The target is the phosphocarrier protein HPr from Clostridia.

Target sequence: MKNLEIELTNETGLHARPASLFIREASKYTSDIVVVKDGTEYNGKSIMGILSMGATKGDKLNIKIDGSDEEEAYEGLKNLFENEIK

Starting binder sequence: MSREEFLERLREQLEEFAEYVEDLPRARFLRRLAVRVMEIIEEMPEGELEEMYERSEGLATPAERFDAMYEVLVEQGYFEAFVRALEEAERE

Predicted complex (target, then binder):
Amino acid sequence: MKNLEIELTNETGLHARPASLFIREASKYTSDIVVVKDGTEYNGKSIMGILSMGATKGDKLNIKIDGSDEEEAYEGLKNLFENEIK
Amino acid sequence: MSREEFLERLREQLEEFAEYVEDLPRARFLRRLAVRVMEIIEEMPEGELEEMYERSEGLATPAERFDAMYEVLVEQGYFEAFVRALEEAERE
């Protein structure tokens, strides 16, 4: 299991384009991906889950990644947040 | 089924989705999103609608069916259209 800790710094957080980018990236992997915001768990591969979570600028997320390709998923999601979601 | 029959079934799924989200946070946004997604679907060729229907119809909940619709939209090249739908649905 890997844990990726992220604080959202971009203006829109995980709404609109960032949400779709996140789901597209997460869906590349077979690992389970769970996003934790304020103690509540959301399915990281569900566009409905991410949109319902409503994460905004300044929110802190813990992304729990567990599976056979968890290292690849961790690096992919980390890169997404560092380079593509702004 | 014909293109129009696939479209009718998917429209029914989106109507169920709109009712389903009525009690969720951001219900107004999600209902508007459903309308915008329907607009995208109305322009899709039969083969894409058939795939979307087949992947969504067997799922138990409106949320799961909507997730499947999104997956097909992305796979068939409608990512930017969906992002636009999200942006429009977020506006007042």
């Amino acid at each position: 299991m890997k844990n990726l800790e992220i604080e959202l710094t971009n203006e829109t957080g995980l709404h609109a384009r960032p949400a779709s980018l996140f789901i597209r990236e997460a869906s590349k992997y077979t690992s389970d991906i769970v996003v934790v915001k304020d103690g509540t768990e959301y399915n990281g591969k569900s566009i409905m889950g991410i949109l319902s979570m409503g994460a905004t600028k300044g929110d802190k997320l813990n992304i729990k990644i567990d599976g056979s390709d968890e290292e690849e998923a961790y690096e992919g999601l980390k890169n997404l947040f560092e380079n593509e979601i702004k | 089924m014909s293109r129009e029959e696939f479209l009718e079934r998917l429209r029914e799924q989106l109507e169920e989705f709109a009712e389903y989200v009525e009690d969720l946070p951001r219900a107004r946004f999600l209902r508007r999103l459903a309308v915008r997604v329907m607009e995208i679907i109305e322009e899709m060729p039969e083969g894409e609608l058939e795939e979307m229907y087949e992947r969504s119809e067997g799922l138990a909940t409106p949320a799961e069916r909507f997730d499947a619709m999104y997956e097909v939209l992305v796979e068939q090249g409608y990512f930017e259209a969906f992002v636009r739908a999200l942006e429009e649905a977020e506006r007042e």

Nothing was measured at the bench; all structures and effects on binding are a model's predictions.

The first trial applied L33Y, F79M and L86Y to the starting binder, which served as the template. Their predicted affinity trailed the template's. The tyrosines added packing against the target, Y33 on L51 and Y86 on H15. However, F79 in helix 5 had covered the target's S20, L21 and R24, while M79 reached only S20. Binder residues R26 and Y70 also lost hydrogen bonds, so the losses may have outweighed the added packing.

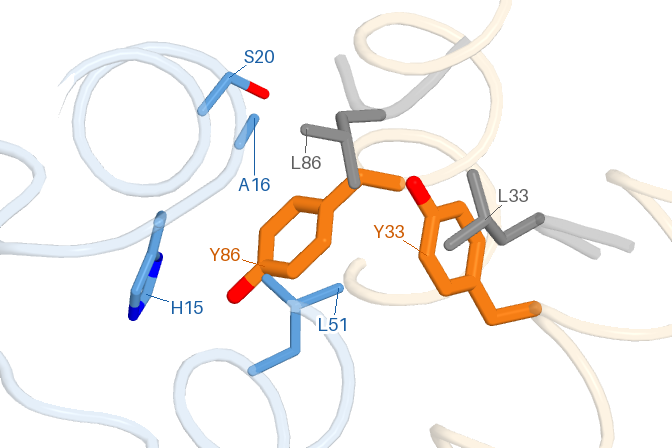
L86Y and L33Y near the target's H15, A16 and L51, with old side chains gray, new ones orange and target residues blue. Only one of the repeated predictions is pictured each time, with dashes for its possible hydrogen bonds; the discussion ignores those that don't recur across predictions.

When E80Q and L86E were modeled, the complex was destabilized. E80 in helix 5 had formed a salt bridge with the target's R17, which neutral Q80 only grazed. E86 kept leucine's contacts with the target's A16 and L51, but placed a charge against nonpolar groups. Either change could have been costly.

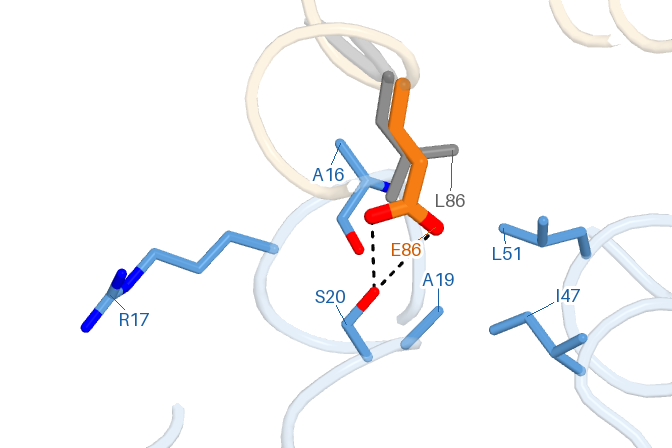
L86E near the target's A16, S20 and L51.

Should the binder carry R26H, L30I and V83I, its affinity was predicted to fall. From its loop, R26 had hydrogen-bonded to the target's H15 and the backbone of L51; the shorter histidine merely rested against S52. Both isoleucines kept their predecessors' target partners, M48 for position 30 and R17 for position 83, making the loss of arginine's reach the most visible suspect.

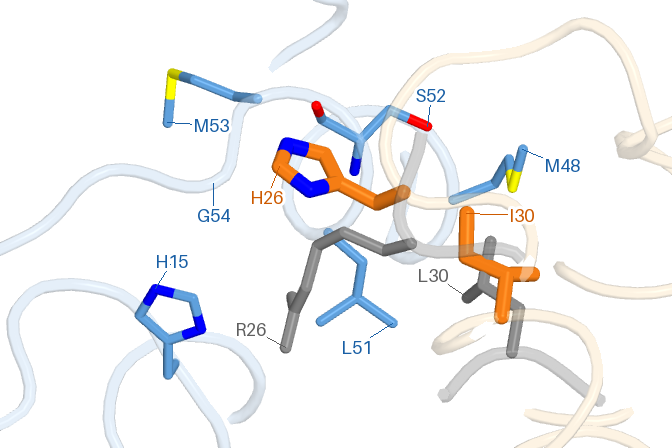
R26H and L30I near the target's H15, M48, L51 and S52.

D67R and E80Q were evaluated together, and the prediction was strongly unfavorable. The model could not place the binder reliably. In the template, D67 in helix 4 hydrogen-bonded to the target's S46 and the backbone of I47 and M48. Backbone NH groups at the start of a helix welcome a carboxylate, whose role arginine cannot fill. That mismatch was a plausible cause, although the acid at position 80 was removed too.

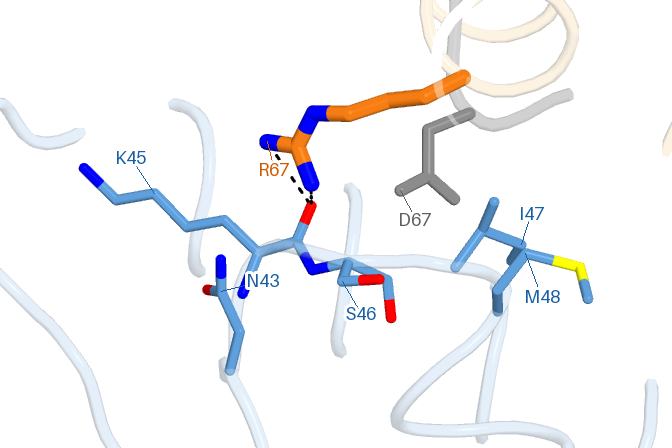
D67R near the target's S46, I47 and M48.

After L24R and E80R, the binder was predicted to bind more loosely. The new arginine in the binder's loop lay against the target's M48, which L24 had only brushed. R80, however, made no lasting contact, as might be expected when a positive charge replaces the salt-bridge partner of the target's R17.

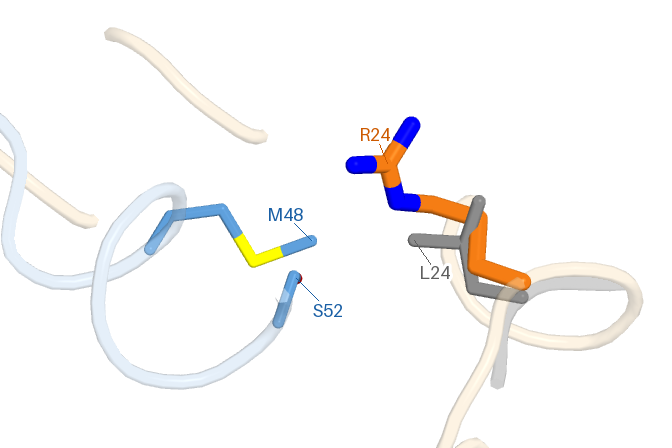
L24R near the target's M48 and S52.

In the model, E80Q with E90V seemed to hurt binding. The salt bridge to the target's R17 disappeared again. E90, late in helix 5, had packed against and hydrogen-bonded to the target's H15, whereas the short, nonpolar valine only skimmed A16. With both acids gone, their separate costs could not be told apart.

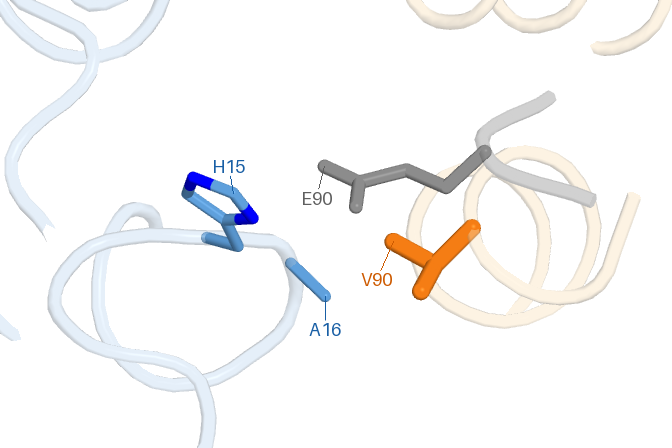
E90V near the target's H15 and A16.

The predicted affinity conferred by R26Y and F66E fell far below the template's, and no trustworthy complex emerged. F66 in helix 4 had packed against the target's I47, a hydrophobic partner ill suited to glutamate. Tyrosine also lacked the flexible, charged side chain with which R26 had reached the target's H15 and L51. Both were reasonable explanations, but neither was isolated.

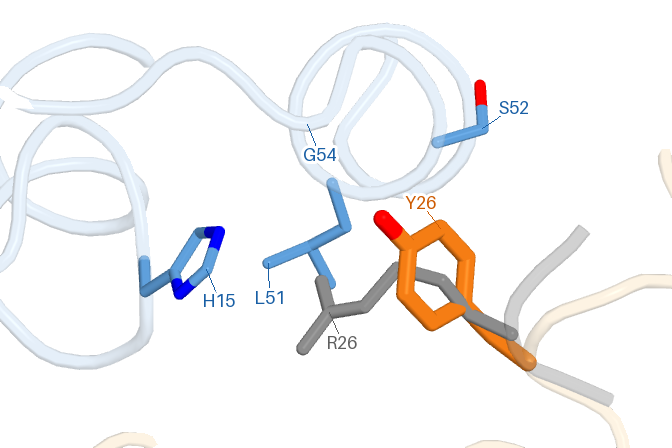
R26Y near the target's H15, L51 and S52.

When L30I and F79Y were modeled, the complex lost stability. I30 in helix 2 kept the target's M48 and added S52. Y79 gained a hydrogen bond to the target's S20 but lost L21, while the binder's Y70 shifted its hydrogen bond from the backbone of S20 to the side chain. The new polar contact perhaps failed to repay the lost hydrophobic packing.

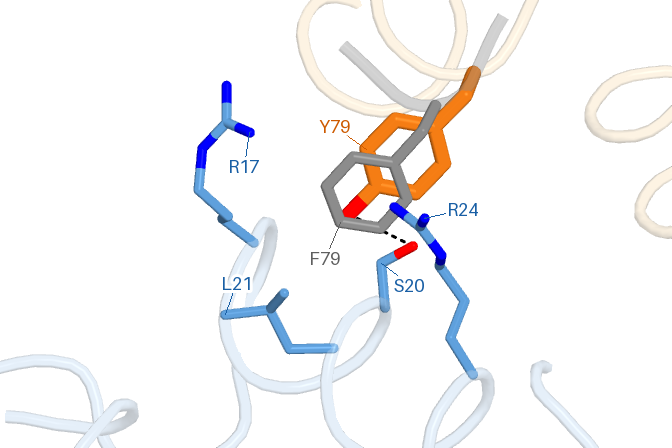
F79Y near the target's S20, L21 and R24.

With A63Q and F66K, the binder's affinity was expected to drop sharply. Q63 leaned on the target's M48, which alanine had scarcely reached, and K66 also met M48, abandoning the I47 contact that phenylalanine had made. The binder's Y70 lost its hydrogen bond, and F79 slipped off the target's L21. Together with the F66E trial, this suggested that position 66 needs a hydrophobic side chain.

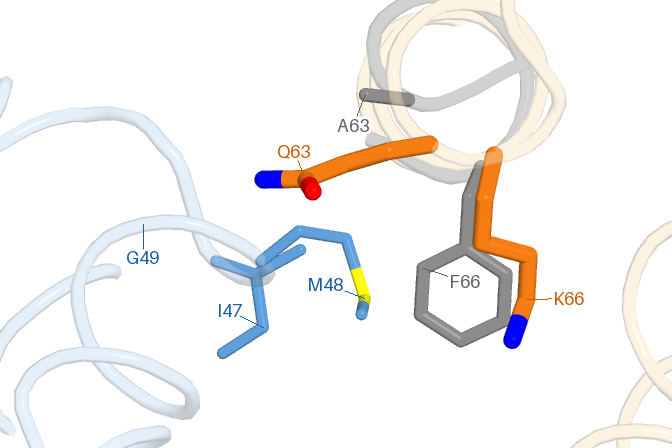
A63Q and F66K near the target's I47 and M48.

A27G, Y70F and L86A were evaluated next, and the prediction was strongly favorable. All three were carried into a new template. F70 in helix 4 gave up tyrosine's hydrogen bond but packed against the target's S20 as well as I23 and I47. A86 kept the target's A16 and released L51, which the binder's F82 now touched. Position 27 made no stable contact before or after.

Removing a hydroxyl from a largely nonpolar patch and trimming a neighboring helix may have let the surfaces fit better, even though the binder's R26 and E90 lost their hydrogen bonds to the target's H15. No single substitution could be credited.

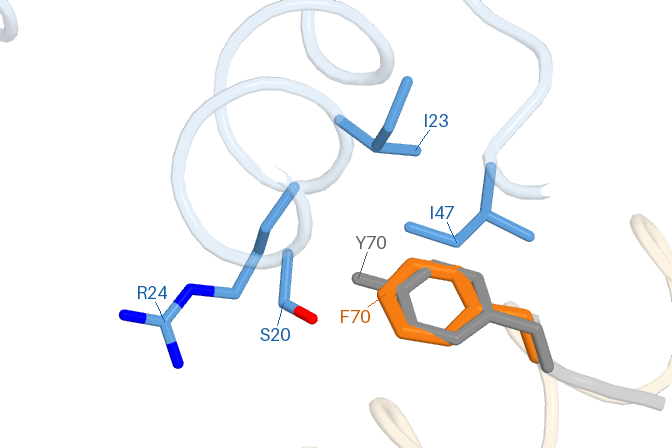
Y70F near the target's S20, I23 and I47.

After F29M and E71L, the binder was predicted to bind tighter, and both joined the template. M29 in helix 2 packed against the target's L51, as phenylalanine had. L71 just grazed the target's S27, where glutamate had made no persistent contact. The gains lay in the binder's loop: L24 settled on the target's M48, the P25 backbone hydrogen-bonded to S52, and R26 packed against H15. Flexible methionine may have allowed this adjustment, though the binder's F82 lost its L51 contact.

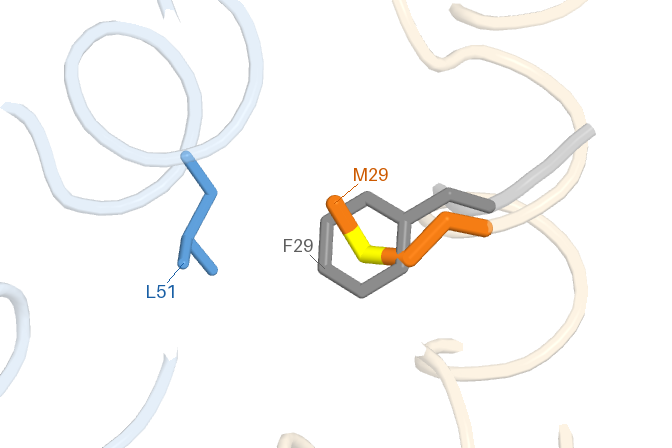
F29M beside the target's L51.

D67E with E80K appeared to weaken binding in the model, so the template stood. E67 preserved aspartate's hydrogen bonds to the target's S46, I47 and M48 and added packing on I47. K80 lost the salt bridge to the target's R17 and found no steady partner. The charge reversal was the likelier culprit, consistent with every earlier replacement of E80.

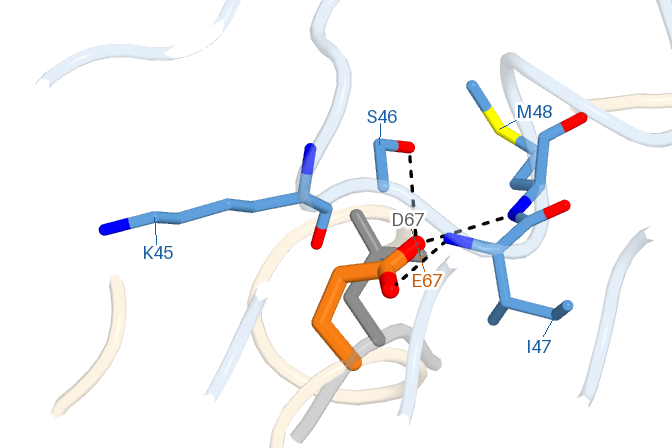
D67E near the target's S46, I47 and M48.

The affinity computed for L30Q, D67Y and F70K lagged far behind the template's, with no dependable binding arrangement. L30 had packed against the target's M48, L51 and S52, and F70 against S20, I23 and I47. Making both polar while removing the carboxylate at position 67 probably undermined the hydrophobic center and its hydrogen-bond anchor together.

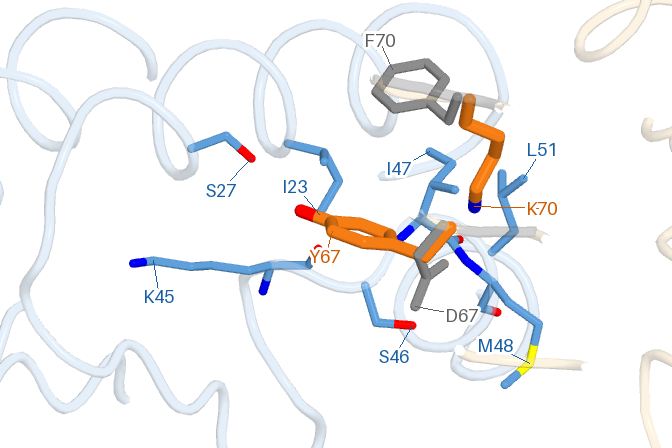
D67Y and F70K, laid onto the earlier design's pose, near the target's I23, S46, I47 and M48.

When L30Y, F82V and E90T were modeled, the complex was greatly destabilized. Y30 hydrogen-bonded to the backbone of the target's M48 but lost leucine's contacts with L51 and S52. The smaller V82 no longer reached the target's I47, and T90 gave up packing on H15 and a hydrogen bond to the A16 backbone. The loop contacts gained with F29M and E71L also vanished.

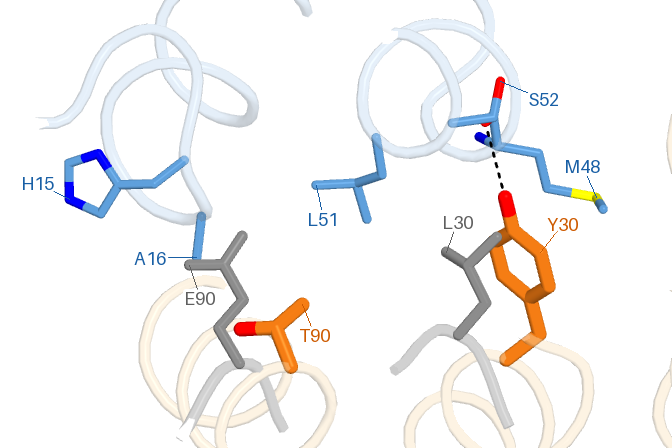
L30Y and E90T near the target's H15, A16, M48 and L51.

Should the binder carry L30Y and F79P, its affinity was predicted to fall steeply. Y30 again retained only the target's M48, and the same loop contacts disappeared, perhaps because the ring was too bulky. P79 barely reached the target's R24 and left S20 and L21 uncovered. Proline may also have distorted helix 5.

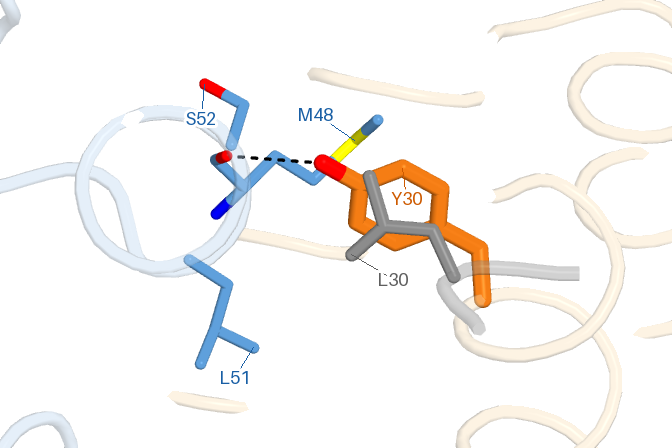
L30Y near the target's M48, L51 and S52.

F70M and E87L were evaluated, and the computed effect was strongly unfavorable. M70 held the target's I47 but lost S20 and I23, suggesting that a slender chain could not replace the ring's broad face. L87 in helix 5 packed against the target's A16 just as glutamate had. The same loop contacts were lost here too, so their loss was not specific to L30Y.

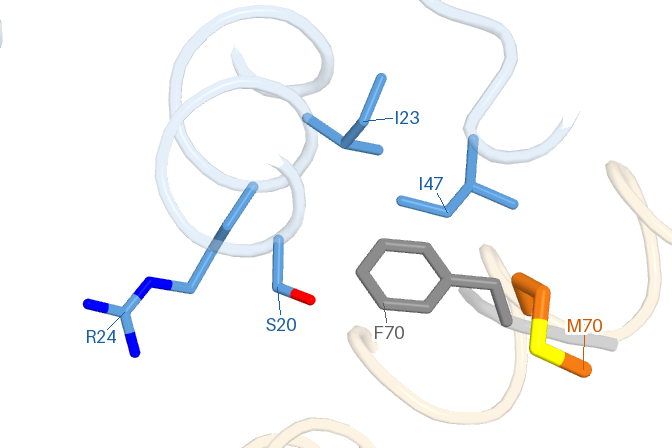
F70M near the target's S20, I23 and I47.

The best design carried A27G, F29M, Y70F, E71L and L86A. It was predicted to bind far better than the starting binder, with a confidently modeled interface.

Final binder sequence: MSREEFLERLREQLEEFAEYVEDLPRGRMLRRLAVRVMEIIEEMPEGELEEMYERSEGLATPAERFDAMFLVLVEQGYFEAFVRAAEEAERE

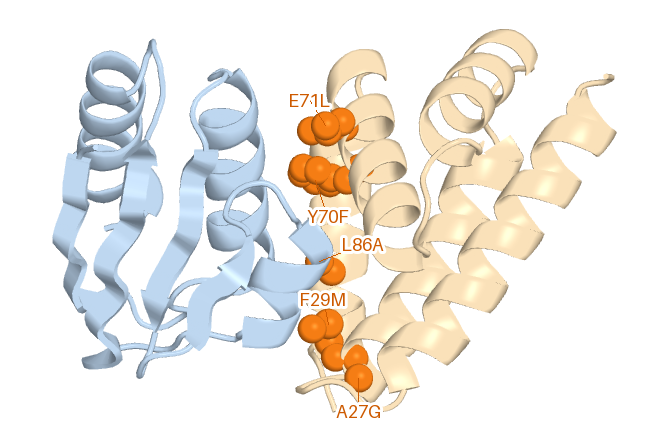
The final complex, with the target pale blue, the binder pale orange and side chains that differ from the start as orange spheres.

Because substitutions always came in groups, preferences at single positions remain inferences. The predictions favor a hydrophobic center: F66, F70 and F82 against the target's I47, with F70 also covering S20 and I23; F79 across the target's S20, L21 and R24; and L30 and M29 on the target's M48–S52 stretch. A small residue at binder position 86 appears to suit the target's A16.

Around that center, they favor a carboxylate at position 67 for the target's S46 and adjoining backbone, E80 for its R17, R26 for the backbone of its L51, and E90 beside its H15 and A16. They argue against charges at binder positions 66, 70 and 86, tyrosine at 30, replacing the ring at 79, and removing the acids at 67 and 80. On this surface, well-fitted nonpolar packing appears to be worth more than an extra hydrogen bond.